The target was a sigma-70 family RNA polymerase sigma factor from Oscillospiraceae.

Target sequence: MNITRERVDSLLKGYRKERPTLTVLLEQELSKEMPSRSTAETLDKELSLYSALVESVMKLNSHDRPVVLFHYFSEEHISISDTAAHFDIDPSTVCRILARAKKSLALIMNRNEGT

Starting nanobody, numbered sequentially along the chain: QVQLQESGGGLVAAGGSLRLSCAASGNIFGIIEMGWYRQAPGKERELVASIWSSGTTNYADSVKGRFTISRDNAKNTVYLAMASLKPEDTAVYYCAAAQLGKINFGSSGPGRFNYWGQGTQVTVSS

This is the structural model for those sequences.
């Protein structure tokens, strides 16, 4: 698949809110005596993009990775300003790091799909 | 590839306790379920306990109330606390994991799991 920066942005935003719901739905489907194969395969495919995202985040450079993890993967929503405060940098610098990271993640995710 | 490494098996007297550990390494992203199966000589592998990434657990009837499965997400490790052990619990215990994108939807029971450890022996003496 061709993963775009926009797709990465959507996945990052969905990780905390949408991914947990999809996970429960897949668990429920797989626990049925007669699971719907098409439903389970659709959920598995959608959820596998989130796992590919997490794997790709771990391949980011050492400067960008901590900012992405803190901003998007904390248990609760973290604002740009709170992220900036945490790392003692300007909010504009956080925005540049996150924009660069999304480009990198798209490249990494597209490269991983080929193997 | 995911590698699973079991530890904590051994010989224990009836009524005793053991704690099994299973550490996952490698490409661990997307593991949605981990669990323990056991196989006594001449028997098929049977589910002992499993835990979903959501935290939901499942137990075989024969171990309910005696065994507890838990997961430490930071260490990518699943544990099986076994108490009130009986000679019939004697078996090789295998760790198993199912990964998103590789789940076998045409199979129930152990066929759903994509990765297996090499097993650890638990022997309960009378």
């Amino acid at each position: 698949m061709n993963i775009t920066r926009e797709r990465v942005d959507s996945l990052l935003k969905g990780y905390r809110k949408e991914r947990p719901t999809l996970t429960v739905l897949l668990e429920q489907e797989l626990s049925k005596e007669m699971p719907s194969r098409s439903t389970a395969e659709t959920l598995d495919k959608e959820l596998s993009l989130y796992s590919a995202l997490v794997e790709s985040v771990m391949k980011l450079n050492s400067h960008d990775r901590p900012v992405v993890l803190f901003h998007y993967f904390s248990e609760e929503h973290i604002s740009i300003s709170d992220t900036a405060a945490h790392f003692d940098i300007d909010p504009s610098t956080v925005c540049r790091i996150l924009a660069r990271a999304k480009k990198s993640l798209a490249l990494i995710m597209n490269r991983n799909e080929g193997t | 590839q995911v590698q699973l490494q079991e530890s904590g098996g051994g010989l224990v007297a009836a009524g005793g306790s053991l704690r099994l550990s299973c550490a996952a390494s490698g490409n661990i992203f997307g593991i949605i379920e981990m669990g323990w199966y056991r196989q006594a000589p001449g028997k098929e592998r049977e589910l002992v306990a499993s835990i979903w990434s959501s935290g939901t657990t499942n137990y075989a009837d024969s171990v309910k109330g005696r065994f507890t499965i838990s997961r430490d997400n930071a260490k990518n490790t699943v544990y099986l606390a076994m108490a009130s052990l009986k000679p019939e619990d004697t078996a090789v215990y295998y760790c198993a994991a199912a990964q998103l994108g590789k789940i076998n939807f045409g199979s129930s029971g152990p066929g759903r799991f994509n990765y297996w450890g090499q097993g650890t022996q638990v022997t309960v003496s009378s």

All structures and binding outcomes described here were predicted by computation, not measured.

The first mutant combined Ile32Val in the binder's CDR1 loop with Thr56Phe in CDR2. Ile32 had rested against target Thr23 and Leu26, while Thr56 had touched and hydrogen-bonded to target Glu27. The pair was predicted to weaken binding greatly, and the starting design remained the baseline. The mutant could not be placed on the target with confidence. Valine shortens a nonpolar side chain and phenylalanine removes a hydroxyl while adding bulk, so either could have been responsible.

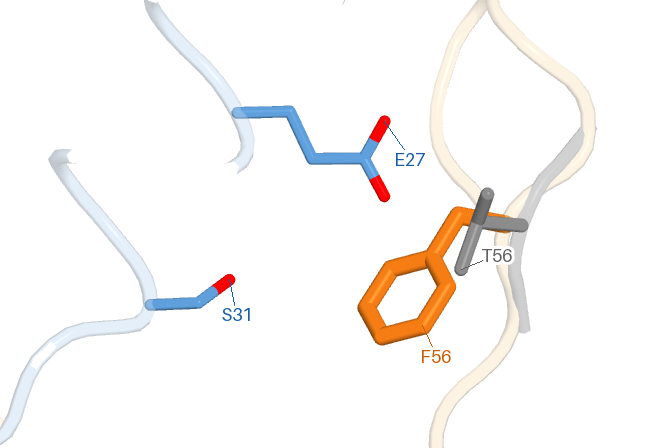
Thr56Phe, overlaid on the baseline pose, with the old side chain in gray, the new one in orange, and target Glu27 and Ser31 in blue. The close-ups each come from a single predicted structure, whose polar contacts are dashed; the description keeps to bonds found in a majority of the models.

The second mutant carried Phe29Ser in CDR1 and Phe105Pro in CDR3. Phe29 had lain against target Val54, Glu55 and Met58, and Phe105 against target Leu30, Ala40, Glu41 and Asp44. This design came out behind in the prediction and was dropped. No reliable pose emerged. Losing the rings probably left less surface to bury against the target's helices, and proline may also have altered the loop.

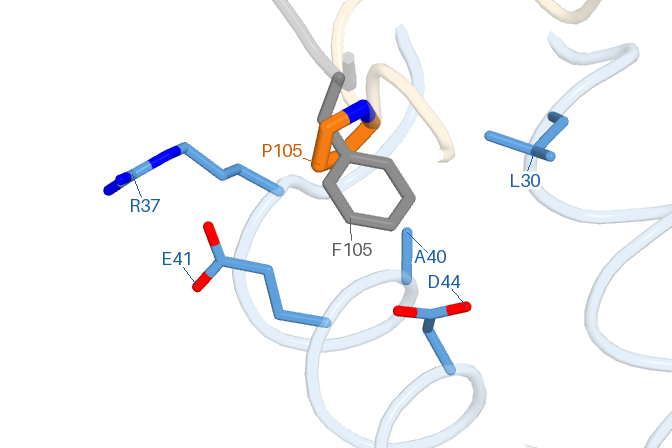
Phe105Pro beside target Leu30, Arg37, Ala40, Glu41 and Asp44.

Next, Trp52Phe changed a CDR2 residue that packed against target Glu27 and Leu30. The substitution was predicted to strengthen binding, and it entered the baseline. Phe52 kept the same partners, although binder Thr56 lost its hydrogen bond and packing with target Glu27. The smaller ring may have fitted the helix more comfortably, but the contacts alone did not explain the gain.

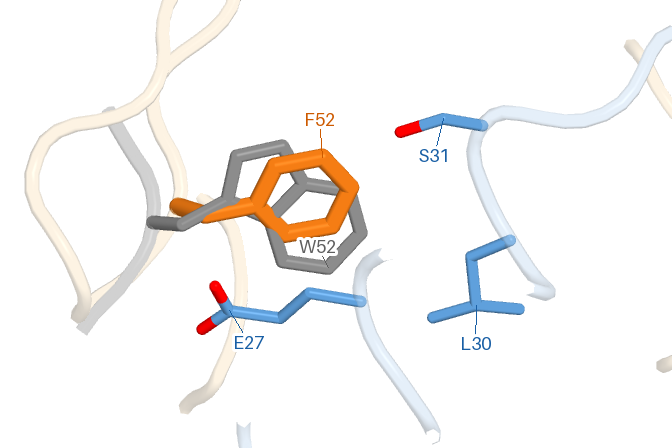
Trp52Phe with target Glu27, Leu30 and Ser31.

Asn27Lys and Phe29Asn were then made together in CDR1. Asn27 had only grazed target Glu55, whereas Phe29 packed against target Val54 and Glu55. The pair was predicted to be harmless but no improvement, and was not kept. Lys27 brushed target Glu55 and Thr115. Asn29 still lay against Glu55 and formed hydrogen bonds to it and to the backbone of target Ser51, which may have compensated for the lost ring.

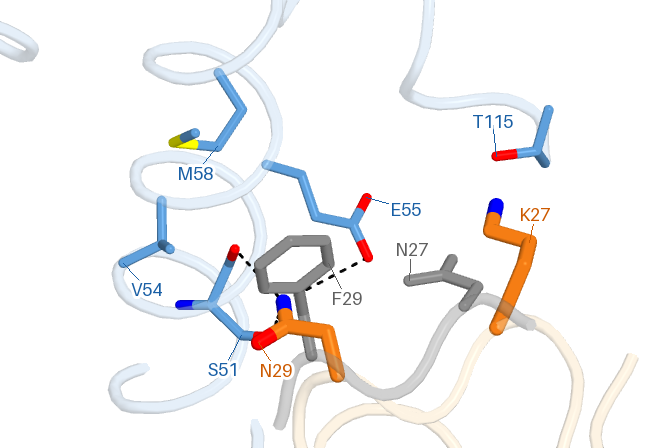
Phe29Asn and Asn27Lys with target Ser51, Val54, Glu55, Met58 and Thr115.

In CDR3, Arg112Tyr replaced a residue in glancing contact with target Leu30. By the model, this mutant was far less likely to bind, and the baseline stood. It had no dependable pose, and so light a contact did not account for the loss. Arginine's charge or flexibility may have mattered to the loop or to its approach to an acidic surface.

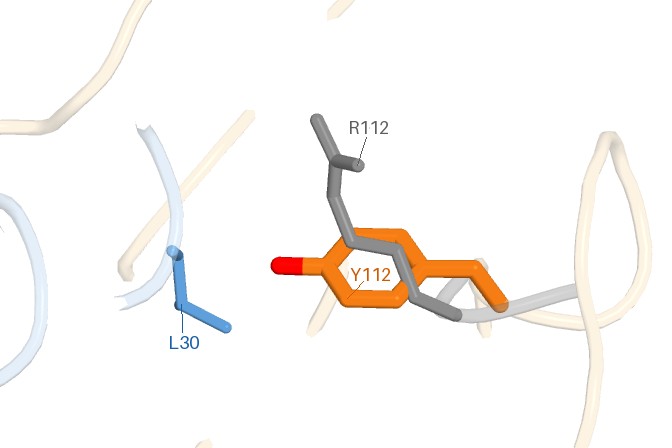
Arg112Tyr near target Leu30.

The sixth mutant paired Phe29Lys with Ser108Gly. Phe29 had covered target Val54 and Glu55, while Ser108 in CDR3 had no persistent partner on the target. The substitutions were predicted to destabilize the complex and were set aside. Lys29 stayed against Glu55 but formed no salt bridge and no longer packed on Val54. Unlike asparagine, it apparently offered nothing in exchange for the ring, although added flexibility from Gly108 could also have contributed.

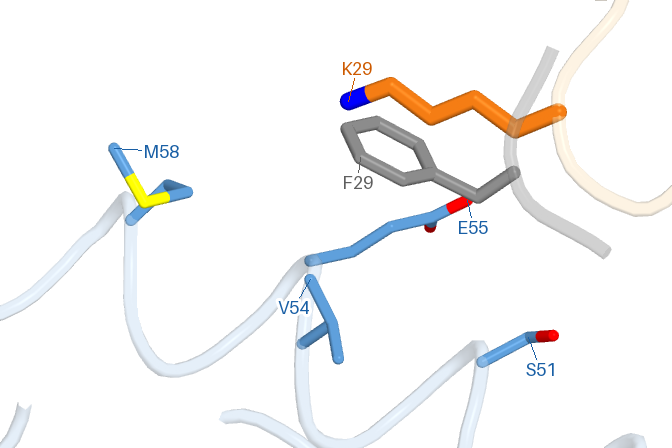
Phe29Lys beside target Ser51, Val54, Glu55 and Met58.

Gly101Arg put a long, positive side chain on a CDR3 residue whose backbone hydrogen-bonded to target Asp44. The mutant came out far behind in the prediction, so glycine was retained. With no trustworthy pose, the cause was uncertain. Glycine permits unusual backbone angles and takes little room, and the loop, with the neighbors it then had, may have accommodated arginine poorly.

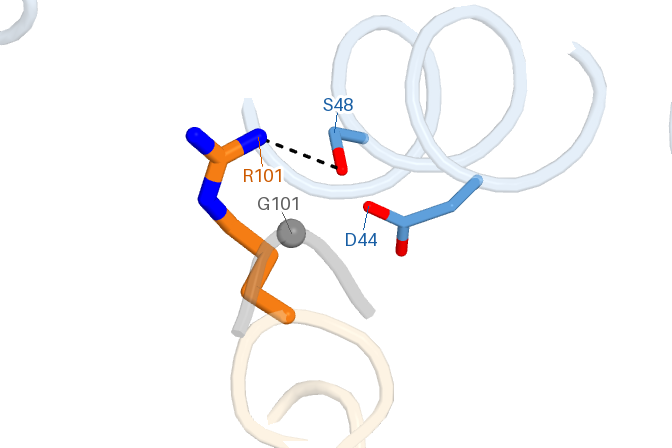
Gly101Arg with target Asp44 and Ser48.

The next mutant joined Ser53Glu in CDR2 to Asn114Ser in CDR3. Ser53 had hydrogen-bonded to target Glu27, and Asn114 had made no lasting contact. Together the substitutions were predicted to be helpful, and both joined Phe52 in the baseline. Glu53 formed a salt bridge with target Arg19, which plausibly outweighed repulsion from the nearby Glu27. Ser114 found no steady partner, but an indirect contribution could not be excluded.

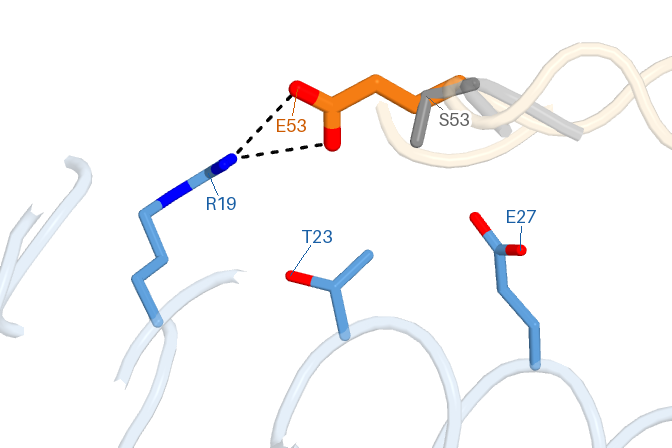
Ser53Glu among target Arg19, Thr23 and Glu27.

Gly106Asn altered a CDR3 position that just reached target Arg37. Predicted binding was essentially unchanged, and the baseline kept glycine. Asn106 did form a hydrogen bond to Arg37. Such a bond replaces others that both groups could make with water, which may explain why it brought no clear advantage.

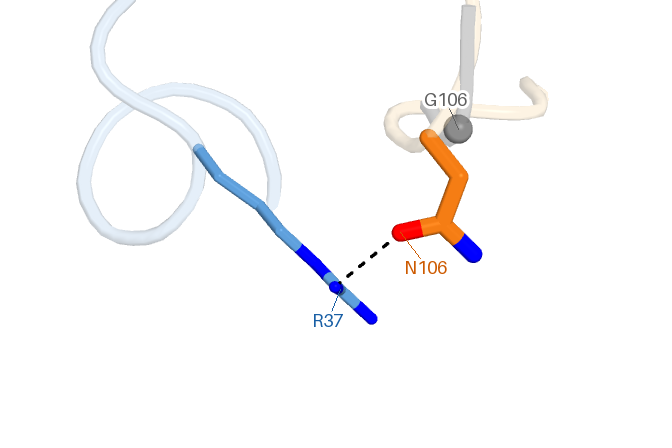
Gly106Asn next to target Arg37.

The tenth mutant combined Gly101Arg with Phe105His. Gly101 had its backbone hydrogen bond to target Asp44, and Phe105 lay against target Leu30, Arg37, Ala40, Glu41 and Asp44. The pair was predicted to stabilize the complex, and both substitutions were carried forward. Arg101 preserved the backbone bond, packed against target Ser48 and formed a salt bridge with target Glu113. His105 gave up packing on Leu30 and Arg37 but kept the other partners and hydrogen-bonded to Asp44, as suits a polar ring on an acidic patch. Since Gly101Arg alone had fared badly, its effect seemed to depend on context, perhaps on His105 or on the Glu53 and Ser114 acquired in between.

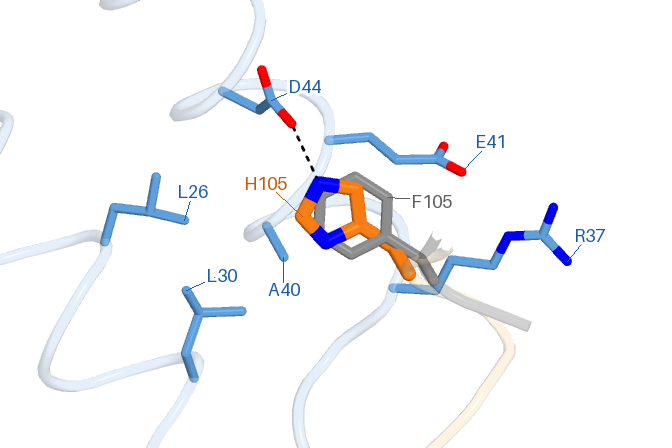
Phe105His with target Leu26, Leu30, Arg37, Ala40, Glu41 and Asp44.

On this baseline, CDR1 received Asn27Tyr and Ile32Val. Asn27 had lightly touched target Glu55, and Ile32 had packed against target Leu26 and Glu27. The combination was predicted to be very harmful and was discarded. The model gave no convincing placement. Val32 was shared with the first mutant, which cast suspicion on it, but neither mutant separated it from its companion.

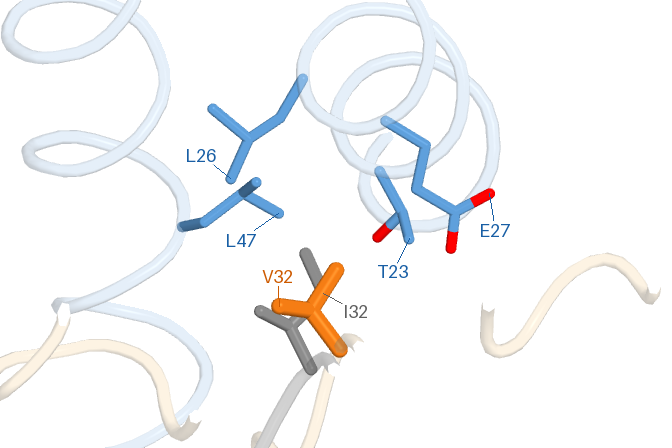
Ile32Val near target Thr23, Leu26, Glu27 and Leu47.

Arg112Tyr was then tried in the altered CDR3, where Arg112 still only skimmed target Leu30. It was again predicted to weaken binding severely, and arginine stayed. No reliable pose was found. The same result in different backgrounds suggested that arginine had a role its contacts did not reveal, or that tyrosine fitted poorly there.

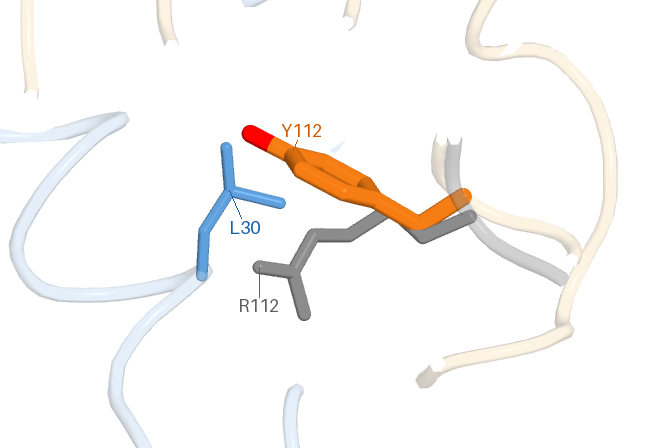
Arg112Tyr, overlaid on the baseline pose, with target Leu30.

The thirteenth mutant carried Phe29Arg and Arg101Asn. Phe29 had rested on target Val54, Glu55 and Met58, while Arg101 had engaged target Asp44, Ser48 and Glu113. By the model, it was much less likely to bind than the baseline, and it was rejected. Its contacts could not be assigned with confidence. Short, neutral asparagine could not keep the salt bridge to Glu113, and Arg29 brought charge to a partly nonpolar patch, so both may have contributed.

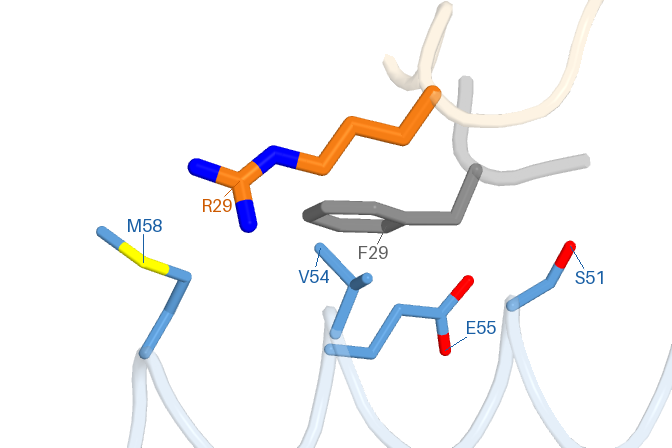
Phe29Arg beside target Ser51, Val54, Glu55 and Met58.

Phe29Tyr and Phe52Asn followed, changing the ring on target Val54, Glu55 and Met58 and the ring on target Glu27 and Leu30, respectively. They were predicted to destabilize the complex greatly, and neither was adopted. No clear pose resulted. Asparagine was probably a poor substitute for a ring lying against leucine, though the added hydroxyl of Tyr29 may also have interfered.

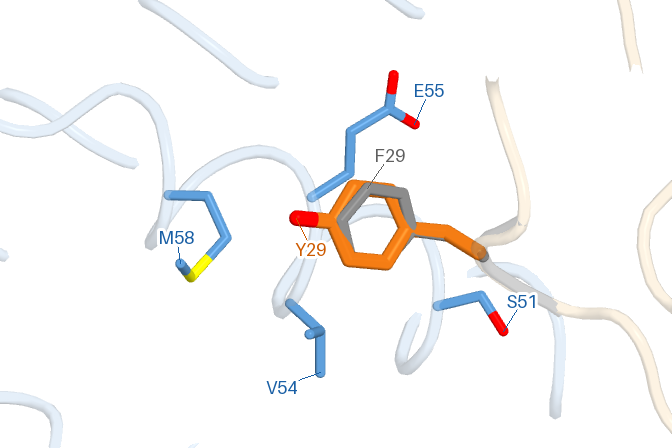
Phe29Tyr, overlaid on the baseline pose, with target Ser51, Val54, Glu55 and Met58.

Phe113Tyr added a hydroxyl to a CDR3 residue that had no regular contact with the target. The mutant came out about level in the prediction, and Phe113 was retained. Tyr113 likewise had no steady partner, but neighboring binder Arg112 now packed against target Leu30 and hydrogen-bonded to its backbone. The loop may have shifted a little, without any net benefit.

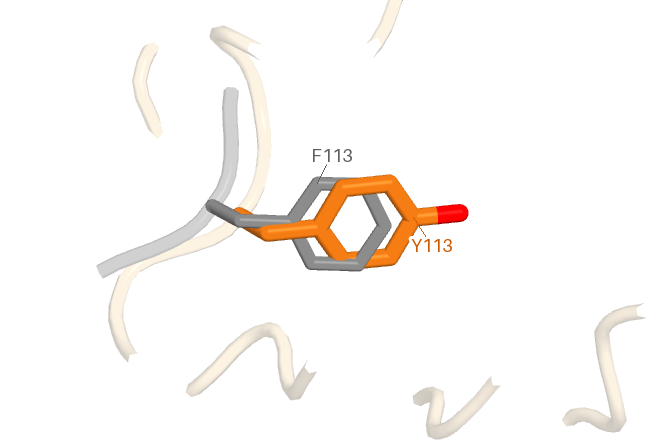
Phe113Tyr, with no target residue close enough to be drawn.

Ile32Val was next made alone, at the CDR1 position that lay against target Leu26 and Glu27. It came out far behind in the prediction, and isoleucine was kept. The mutant had no dependable placement. Valine is just one methylene group smaller, so close packing here probably required isoleucine's full reach. This substitution could therefore have sufficed to explain the earlier mutants that contained it.

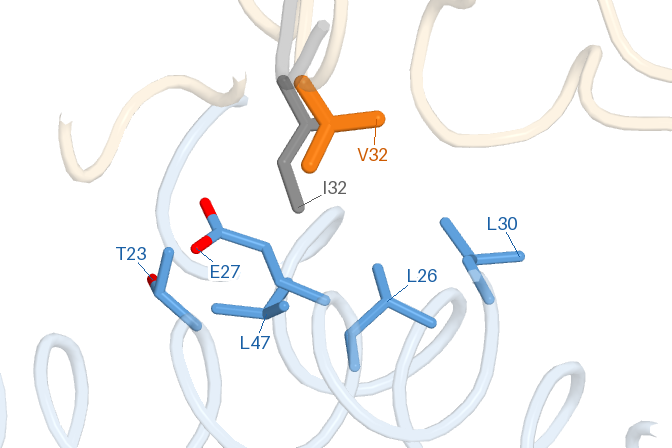
Ile32Val with target Thr23, Leu26, Glu27, Leu30 and Leu47.

Another mutant combined Phe29Ile with Phe52Asn. As before, Phe29 had contacted target Val54, Glu55 and Met58, and Phe52 had contacted target Glu27 and Leu30. The pair was predicted to be highly harmful, leaving the baseline unchanged. Again the model could not confidently position the binder. Asn52 had now fared badly alongside both an aromatic and an aliphatic residue at binder position 29, which pointed to the loss of the Phe52 ring without isolating it.

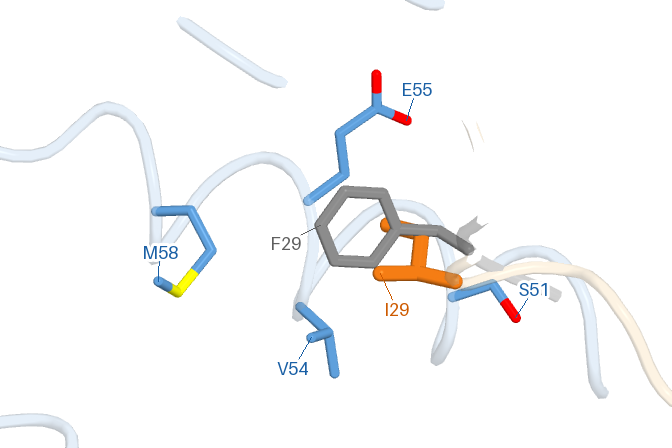
Phe29Ile, overlaid on the baseline pose, with target Ser51, Val54, Glu55 and Met58.

The best design overall was the tenth mutant, which carried Trp52Phe, Ser53Glu, Gly101Arg, Phe105His and Asn114Ser. It came out far ahead of the starting nanobody in the prediction, and its interface was modeled with moderate confidence.

Final sequence: QVQLQESGGGLVAAGGSLRLSCAASGNIFGIIEMGWYRQAPGKERELVASIFESGTTNYADSVKGRFTISRDNAKNTVYLAMASLKPEDTAVYYCAAAQLRKINHGSSGPGRFSYWGQGTQVTVSS

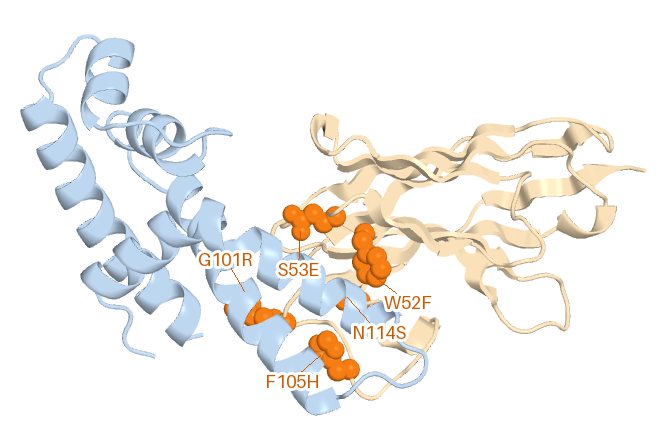
The final complex, with the target in pale blue, the binder in pale orange and the side chains that differ from the start as orange spheres.

Against this target, the predictions favored nonpolar side chains laid along the helices: binder Ile32 on target Leu26 and Glu27, binder Phe52 on target Glu27 and Leu30, and binder Phe29 on target Val54, Glu55 and Met58. In the binder, phenylalanine was preferred to tryptophan at position 52, and the only replacement at position 29 that held level was a hydrogen-bonding asparagine, accompanied by Lys27. Binder Leu100, on target Asp44, Leu47 and Ser48, and binder Ser54, hydrogen-bonded to target Glu27, also belonged to the interface but were never varied.

Around this packing, the predictions favored partners for the target's charges: an acidic residue at binder position 53 facing Arg19, introduced with Ser114, and arginine at 101 reaching Glu113 together with histidine at 105 bonding to Asp44. They disfavored shortening the binder's Ile32 to valine, replacing its Arg112 with tyrosine, and introducing Arg101 without its later companions. Combinations that put asparagine at binder position 52 or 101, proline at 105, or serine or a positive charge at 29 were also disfavored. An added hydrogen bond, as with binder Asn106, was not by itself enough to improve predicted binding.